Scientist: How does an antibody grip a site made mostly of loops, where acidic side chains and a lysine lie among a tryptophan, a proline and an isoleucine? It has to suit both kinds of charge and cover nonpolar surface too. The target is a CVNH domain-containing protein from Hypocreales, possibly just one domain of it.

Its sequence is: MKYSAIILSAGLVATAAAKDVSVCKGTGFTECIPITSAWTCDNLESKDGRPFVSGKVTSWGSCDIFSKSGCTGISNTVDTDGWSKFPFDVLSIRC

The starting antibody Fv is: VH: QVQLQESGPGLVKPSETLSLTCTVSGSSLSKYPWHWVRQPPGKGLEGLGVIVSETHAYYNSALMSRVTISKDNSKSQVSLKMSSLTAADTAVYYCARRGRSPGLDVWGQGTTVTVSS VL: DIQMTQSPSSLSASLGDRVTISCSASQGISNDLNWYQQKPDGTVKLLIYYASKLQSGVPSRFSGSGSGTDYTLTISSLQPEDIATYYCQQDYTYPFTFGGGTKLEIK

Folding the sequences together gives this model.
């Protein structure tokens, strides 16, 4: 008696769509950097140590924003309307 | 047209717990922070706290041991609970929305709470 | 916590006067300063946010200025409907705190 598991990988796999987000060190969307993020957590790096205080999704839909690295701490959402000022400083994001 | 309406008991006895409800129409609860602010008779505005996420709020430092702010998205309601009431807690209580920009851009009309024996 | 000190606590002015109200923070607040108007019936509205940004629907006779610890609300030409108490508020760090208020009356 013999059995074999044949794994047939066929068909189209929809690519997960990454989203584009602008995160900014100034209130009112000033001093911004672009972030491309998908379903995995992205820590936001600030070279000069200043926090990200505003931001918006520049592509489509919404992302989760977090007060601590590793998508931990306090959370909220950001969408295409954005936050001219975040409700807390943002250290990580997950789209 | 965003509208906020505070409701609650009006008169409460000392040592009891105040429960106030802010009913919101014309706005999503989940997309904004929500504040409670009070004003004792003849005095200025005093912030009580703000709920900034589904589970997290920041509170006035002097009051944080006895104040809780929560929200119920399905009922479009933001709630304030304050324990161990004294006469000093007599005030008009306001709820307010924090916009996507700085500032409290929508206010309720306020509800008067009197703490008396 | 950041203490906010308003001056004067009350003032009386004539229609058409230029009115100035001051607000001082116990530390620098990086323009995170809002102004509110409370009418005699108790209704409150936002006038100015981020020190100098005029809220939508607010008359252009209202303006805000300042930086660091010192901020000012100006009414360029006082109108009858401006009878109110005015409050500043810092939103630099939690907990957000208000000034003591300035009651404005018209002579």
């Amino acid at each position: 008696m013999k059995y074999s598991a044949i794994i047939l990988s066929a068909g189209l796999v929809a690519t997960a769509a990454a989203k584009d987000v602008s995160v900014c060190k100034g209130t009112g969307f000033t001093e911004c950097i672009p972030i491309t993020s998908a379903w995995t957590c992205d820590n936001l790096e600030s070279k000069d140590g200043r926090p990200f205080v505003s931001g918006k999704v520049t592509s489509w839909g919404s992302c989760d924003i977090f007060s601590k690295s590793g998508c931990t701490g306090i959370s909220n959402t950001v969408d295409t309307d954005g936050w001219s000022k975040f409700p807390f400083d943002v250290l990580s994001i997950r789209c | 047209q965003v509208q906020l309406q505070e409701s609650g008991p009006g008169l409460v006895k000392p040592s009891e717990t105040l429960s106030l409800t802010c009913t919101v129409s014309g706005s999503s609860l989940s997309k904004y922070p929500w504040h409670w602010v009070r004003q004792p008779p003849g005095k200025g505005l005093e912030g009580l706290g703000v709920i900034v996420s589904e589970t997290h709020a920041y509170y006035n430092s002097a009051l944080m041991s006895r104040v809780t702010i929560s929200k119920d998205n399905s009922k479009s309601q933001v709630s304030l609970k304050m324990s161990s009431l004294t006469a000093a807690d007599t005030a008009v209580y306001y709820c307010a929305r924090r916009g996507r920009s700085p500032g409290l851009d929508v206010w309720g009309q306020g509800t008067t709470v009197t703490v008396s024996s | 916590d950041i203490q906010m000190t308003q001056s004067p606590s009350s003032l009386s002015a004539s229609l058409g006067d230029r009115v100035t109200i001051s607000c001082s923070a116990s530390q620098g607040i990086s323009n995170d300063l809002n102004w509110y108007q409370q009418k005699p019936d108790g209704t409150v509205k936002l006038l100015i946010y981020y020190a100098s940004k005029l809220q939508s629907g607010v008359p252009s006779r209202f303006s805000g200025s300042g930086s660091g610890t010192d901020y000012t609300l100006t009414i360029s030409s006082l109108q009858p409907e401006d009878i109110a108490t005015y409050y500043c508020q810092q939103d630099y760090t939690y907990p957000f705190t208000f000034g003591g208020g300035t009651k404005l009356e018209i002579k």

Colleague: All structures and effects here come from computational assessment of the interface, with no experimental measurement. Residues are numbered sequentially along each chain, not by an antibody scheme. I call the antibody's residues heavy or light, and compare each design with the parent sequence, meaning the best one so far.

Scientist: What happens with heavy K31R in CDR-H1 and heavy S101P in CDR-H3?

Colleague: Predicted affinity falls sharply. In the parent sequence, heavy K31 forms a salt bridge with target D79, and heavy S101 grazes target S84. The variant cannot be placed reliably, so its contacts are unknown. Arginine keeps the charge, whereas proline restricts the backbone and might distort CDR-H3, but this pair cannot separate their effects. Neither is kept.

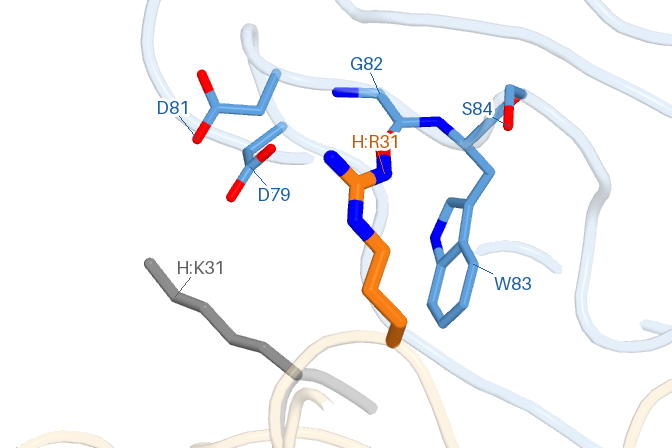
Heavy K31R is shown with the old side chain in gray, the new one in orange, and target D79, D81, G82, W83 and S84 in blue. In every panel, a dashed line is a polar contact in that particular model; some don't hold up in repeat predictions, and the text doesn't count them.

Scientist: And heavy K31R paired with heavy G99P in CDR-H3?

Colleague: Predicted affinity rises, and this becomes the parent sequence. Heavy R31 keeps the salt bridge to target D79 and adds one to D81, as arginine's broad charged group can span neighboring carboxylates. Heavy P99, like the glycine, only brushes target W83, so any benefit may come from stiffening the loop. Elsewhere, the heavy R100 backbone gains a hydrogen bond to target S84, and light D91 trades its salt bridge with target K85 for packing. Neither substitution earns sole credit, but arginine evidently fits, which casts suspicion on heavy S101P in the previous design.

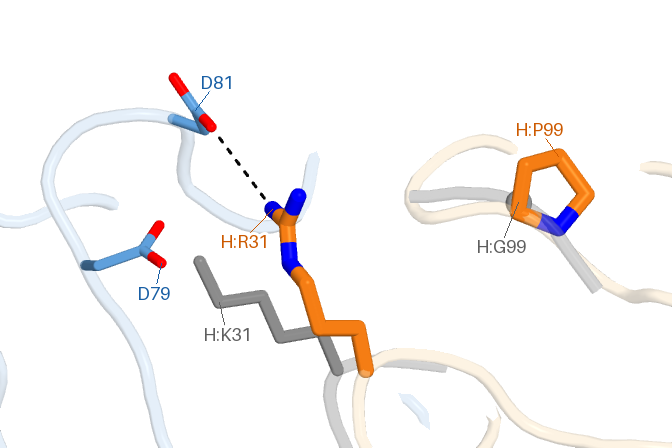
Heavy K31R and G99P are shown with target D79 and D81.

Scientist: What about heavy H56F in CDR-H2 with heavy R98E in CDR-H3?

Colleague: That is expected to be a much weaker binder, so the parent sequence stays. Heavy H56 rests against target I74, while heavy R98 lies along target K85 and hydrogen bonds to the backbone of K85 and F86. No dependable binding arrangement emerges for the variant. Glutamate cannot donate hydrogen bonds as arginine does, which is a plausible cause, though the phenylalanine may contribute.

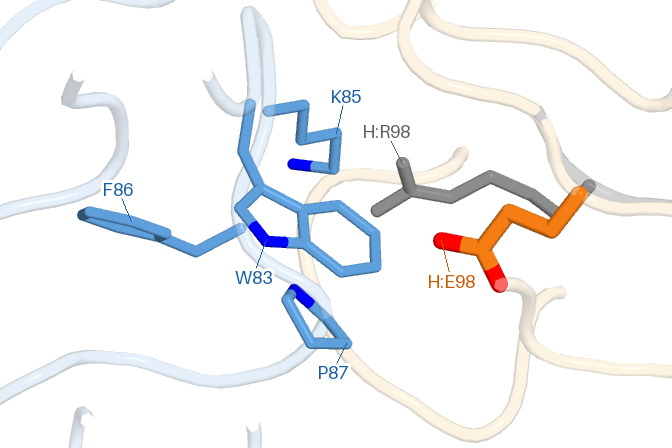
Heavy R98E is overlaid on the earlier design's pose, beside target W83, K85, F86 and P87.

Scientist: How does heavy R100Y in CDR-H3 fare?

Colleague: The modelled interaction gets weaker. Heavy R100 makes a salt bridge with target D79, packs against W83 and pairs its backbone with that of S84 and K85. Tyrosine keeps the pairing and lies against target D81, G82 and W83, but loses the salt bridge and the extra hydrogen bond to S84. Heavy R31 also loses its bridge to target D81, while gaining a backbone hydrogen bond to N76, and heavy V52 leaves target P87. Ring packing seems a poor exchange for positive charge beside this acidic loop, and the arginine stays.

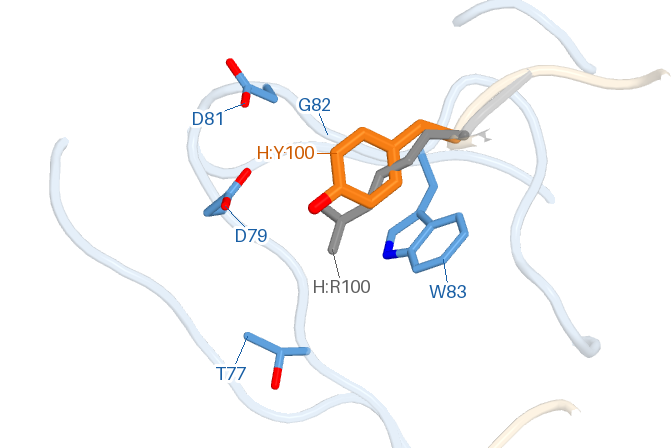
Heavy R100Y is shown with target T77, D79, D81, G82 and W83.

Scientist: What do heavy P33L in CDR-H1 and light F96W in CDR-L3 do?

Colleague: Together they are predicted to be advantageous, and both are carried forward. Heavy P33 packs against target W83, and leucine reaches both W83 and P87, a natural match for those nonpolar rings. Light 96 has no persistent target contact with either side chain. Light D32 gains a hydrogen bond to target T27, while heavy R98 loses its bond to target F86 and light D91 its packing against target K85. The leucine's reach is the visible explanation, but the tryptophan could help indirectly.

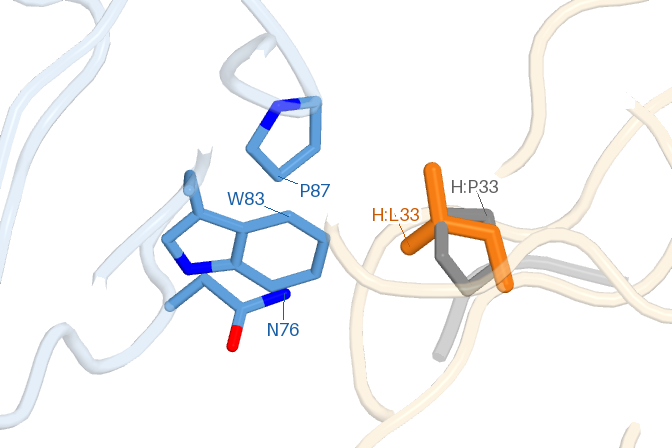
Heavy P33L is shown with target N76, W83 and P87.

Scientist: And light D91T, in CDR-L3?

Colleague: The modelled interaction gets stronger, giving a new parent sequence. Both residues hydrogen bond to target K85 through their own backbone, and the aspartate has no salt bridge left to lose in this background. The new contact is nearby, where light Y94 now packs against target P87. Threonine may help the loop settle, although its own contacts don't explain the gain.

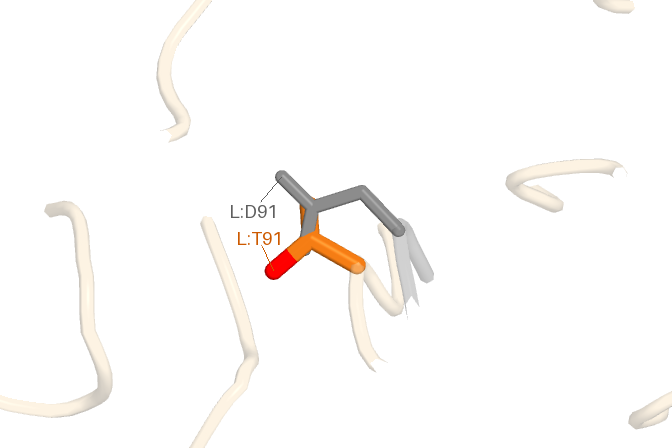
Light D91T is shown with no target residue near enough to be drawn.

Scientist: What comes of heavy S53M in CDR-H2 with heavy P102N in CDR-H3?

Colleague: Predicted affinity falls a long way, and both are dropped. Heavy S53 only skims target I74 and S75, and methionine does pack against I74. But heavy P102 sits against target K85, whereas asparagine makes just glancing contact with T27, S84 and K85. Heavy R98 also loses its hold on that lysine, as does the backbone of heavy R100. I suspect the proline supports the CDR-H3 shape that engages target K85, though the methionine cannot be cleared.

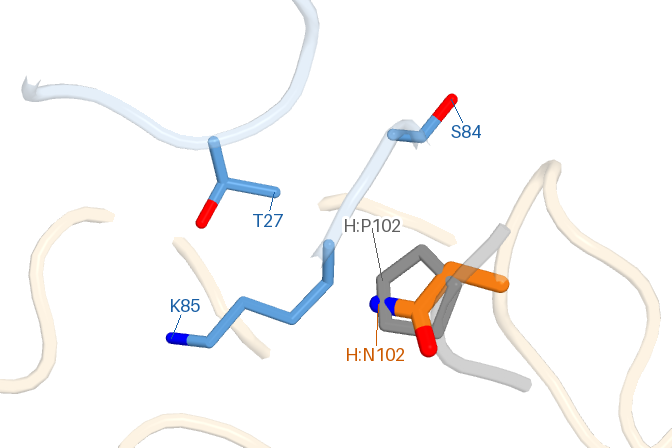
Heavy P102N is shown with target T27, S84 and K85.

Scientist: What does heavy P99F do in CDR-H3?

Colleague: It is predicted to be severely damaging, so proline stays. Proline hardly meets target W83, and phenylalanine hardly meets D81 and W83, so the contacts don't account for it. Perhaps the loop needs proline's constraint, or has little room for a bulky ring.

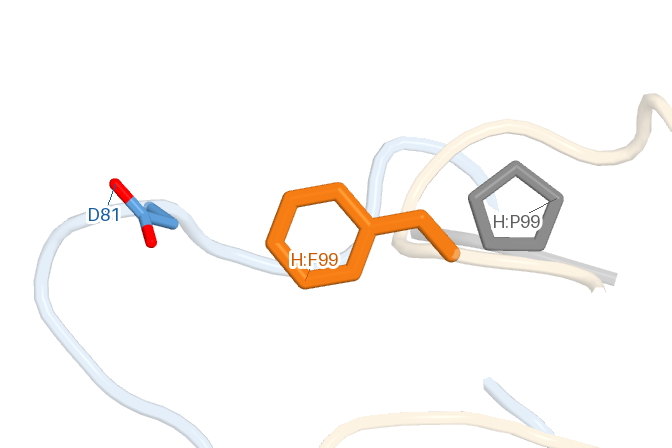
Heavy P99F is shown with target D81.

Scientist: How about heavy R98F and heavy S101R, in the same loop?

Colleague: The modelled interaction gets much weaker, and neither is kept. Heavy R98 packs against target K85 and hydrogen bonds to its backbone, while phenylalanine finds no lasting contact. Arginine at heavy 101 only grazes target S84, as serine does. Heavy R100 gains a hydrogen bond to target T77 but loses its backbone pairing with K85, and heavy P102 comes away from that lysine too. Either substitution could be loosening the loop's grip.

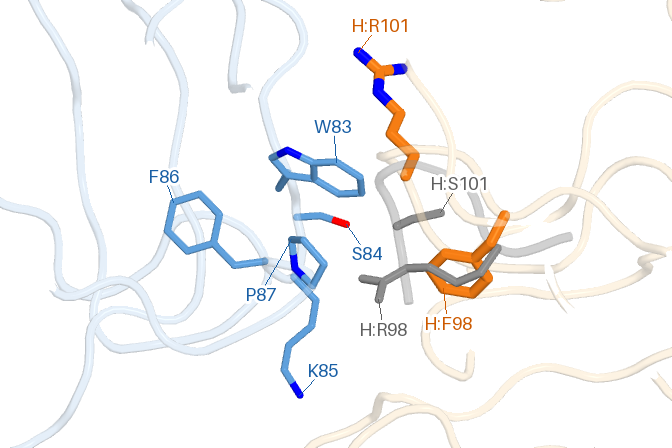
Heavy R98F and S101R are shown with target W83, S84, K85, F86 and P87.

Scientist: And light Y92M in CDR-L3?

Colleague: It is predicted to be tolerated, with essentially no change, so the parent sequence keeps tyrosine. Both residues hydrogen bond to target K85 through their backbone, which probably explains why this swap matters little. Heavy R100 loses its packing against target G82 at no evident cost.

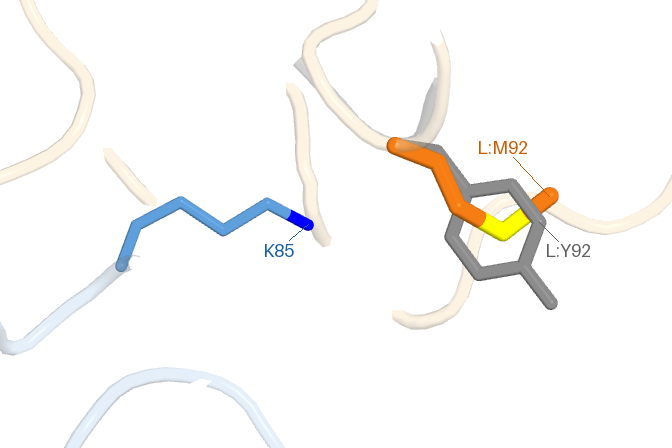
Light Y92M is shown with target K85.

Scientist: What happens with heavy L33V in CDR-H1 and heavy R98T in CDR-H3?

Colleague: A far weaker binder is expected, and the pair is set aside. Valine keeps leucine's contact with target W83 but falls short of P87. Threonine has no stable target contact, giving up arginine's packing and hydrogen bond at target K85. Light T91 loses its bond to that lysine as well, although heavy S101 gains one to target S84. Both side chains may simply be too short, but their shares of the loss are unknown.

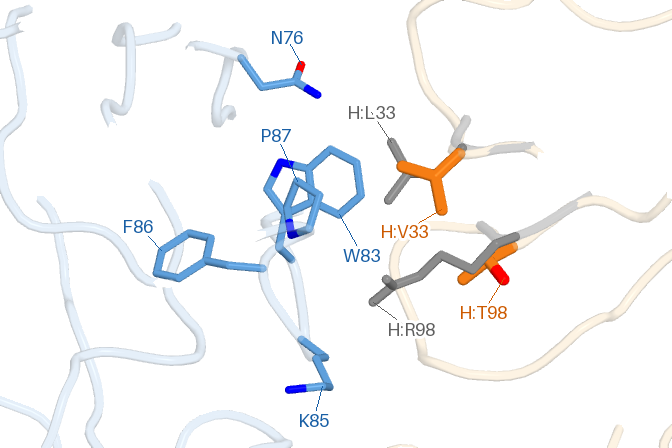
Heavy L33V and R98T are shown with target N76, W83, K85, F86 and P87.

Scientist: How does heavy H56Y in CDR-H2 compare?

Colleague: Predicted affinity is about level, and histidine stays. Either ring packs against target I74, and tyrosine adds no new contact. That tolerance hints that the similar heavy H56F is the lesser problem in its pairing with heavy R98E.

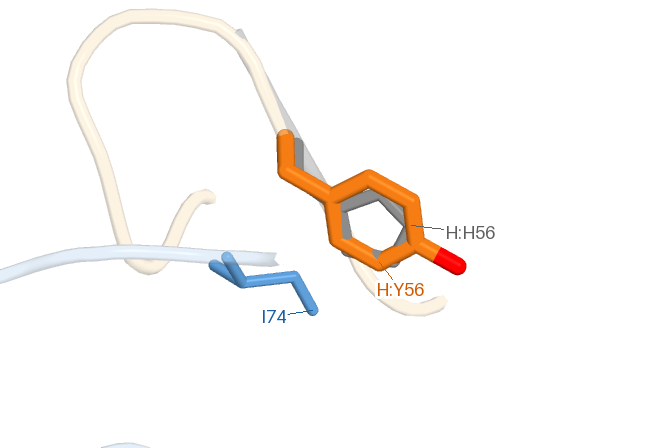
Heavy H56Y is shown with target I74.

Scientist: Then what does heavy R98E do by itself?

Colleague: Predicted affinity falls, so arginine is retained. Glutamate makes no sustained target contact, losing the packing against target K85 and the bond to its backbone. Heavy R100 loses its pairing with that lysine, heavy Y58 its packing against target I74, and light D32 its bond to target T27, while heavy S101 gains a bond to target S84. An acid near a lysine might look attractive, but this position seems to need a long hydrogen bond donor. The fall is smaller than with heavy H56F alongside, though the parent sequences differ.

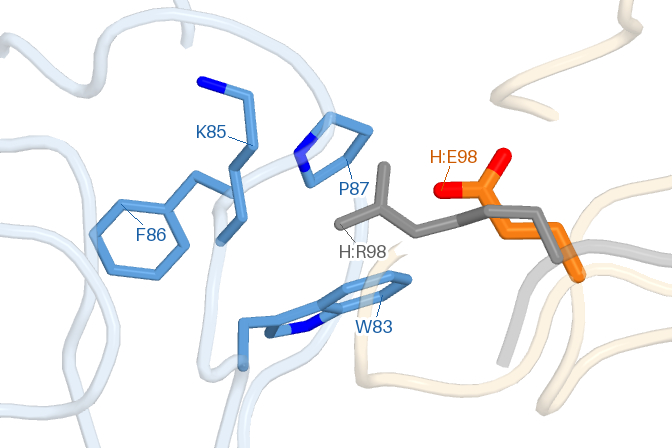
Heavy R98E is shown with target W83, K85, F86 and P87.

Scientist: What about heavy L33F in CDR-H1?

Colleague: That substitution is predicted to be highly damaging, and leucine stays. Leucine fits against target W83 and P87, but with phenylalanine the complex has no trustworthy structure. Both are hydrophobic, so the likely trouble is the size and rigid shape of the ring.

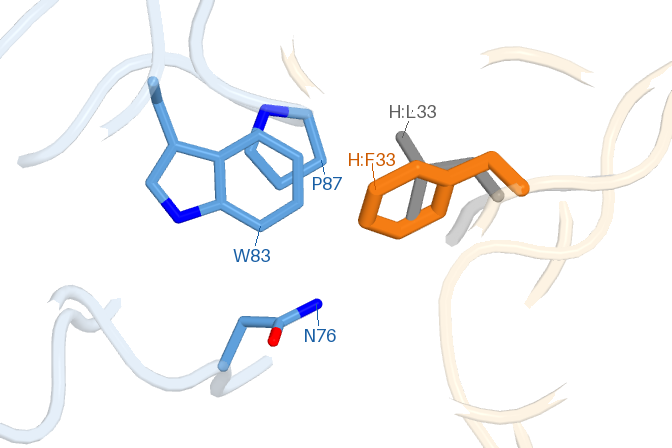
Heavy L33F is shown with target N76, W83 and P87.

Scientist: And heavy R31Y together with heavy L33F, both in CDR-H1?

Colleague: Predicted affinity falls steeply, and neither is adopted. The parent sequence has heavy R31 bridging target D79 and D81, and heavy L33 against target W83 and P87, while the variant's placement is too uncertain to read. Tyrosine cannot form salt bridges, but heavy L33F is so costly alone that the tyrosine's own effect is hidden.

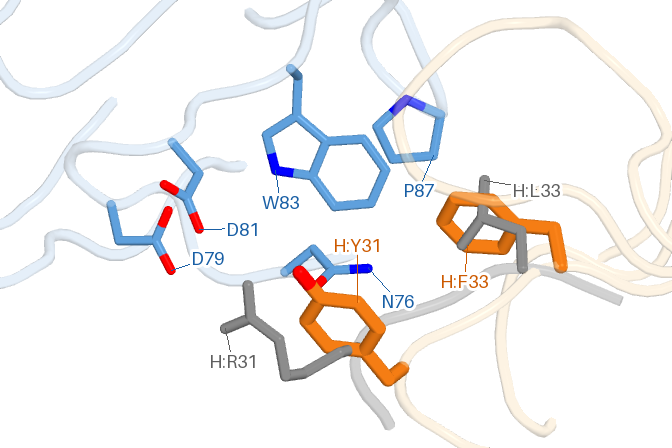
Heavy L33F and R31Y are shown with target N76, D79, D81, W83 and P87.

Scientist: Which design comes out best overall?

Colleague: The one carrying heavy K31R, P33L and G99P with light D91T and F96W. It is expected to be a much stronger binder than the starting antibody, and its interface is predicted with confidence.

Its sequence is: VH: QVQLQESGPGLVKPSETLSLTCTVSGSSLSRYLWHWVRQPPGKGLEGLGVIVSETHAYYNSALMSRVTISKDNSKSQVSLKMSSLTAADTAVYYCARRPRSPGLDVWGQGTTVTVSS VL: DIQMTQSPSSLSASLGDRVTISCSASQGISNDLNWYQQKPDGTVKLLIYYASKLQSGVPSRFSGSGSGTDYTLTISSLQPEDIATYYCQQTYTYPWTFGGGTKLEIK

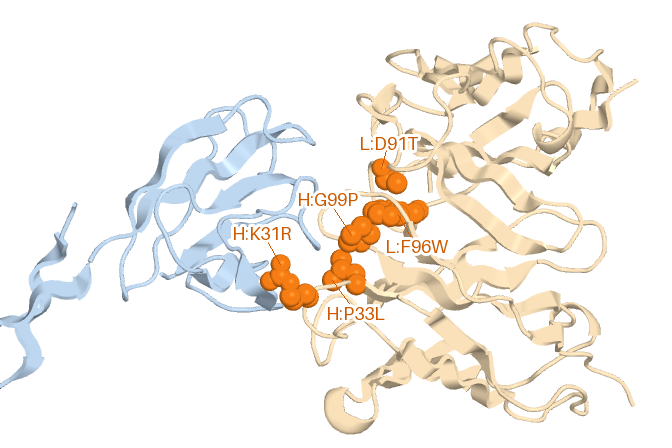
The whole final complex is shown with the target in pale blue, the antibody in pale orange and the side chains that differ from the start as orange spheres.

Scientist: So what does this target want from a binder?

Colleague: The predictions favor positive charge facing its acidic loop, with heavy R31 reaching target D79 and D81 and heavy R100 reaching D79. They also favor surrounding target K85. Heavy R98 and P102 pack against it, heavy R98 and R100 bond to its backbone, light D32 supplies the opposite charge, and the backbones of light T91 and Y92 add hydrogen bonds.

For the nonpolar surface, they favor a medium aliphatic side chain, leucine, at heavy 33 against target W83 and P87, with heavy V52 and light Y94 also covering that proline. Rings at heavy 56 and 58 cover target I74, and histidine or tyrosine serves at 56. Away from close side-chain contact, they prefer proline to phenylalanine at heavy 99, and threonine to aspartate at light 91.

They argue against phenylalanine at heavy 33, tyrosine at heavy 100 and each replacement tried at heavy 98. Changes at heavy 101 and 102 also call for caution, though that evidence comes only from paired substitutions. In these models, a CDR-H3 residue can matter greatly even when it scarcely meets the target.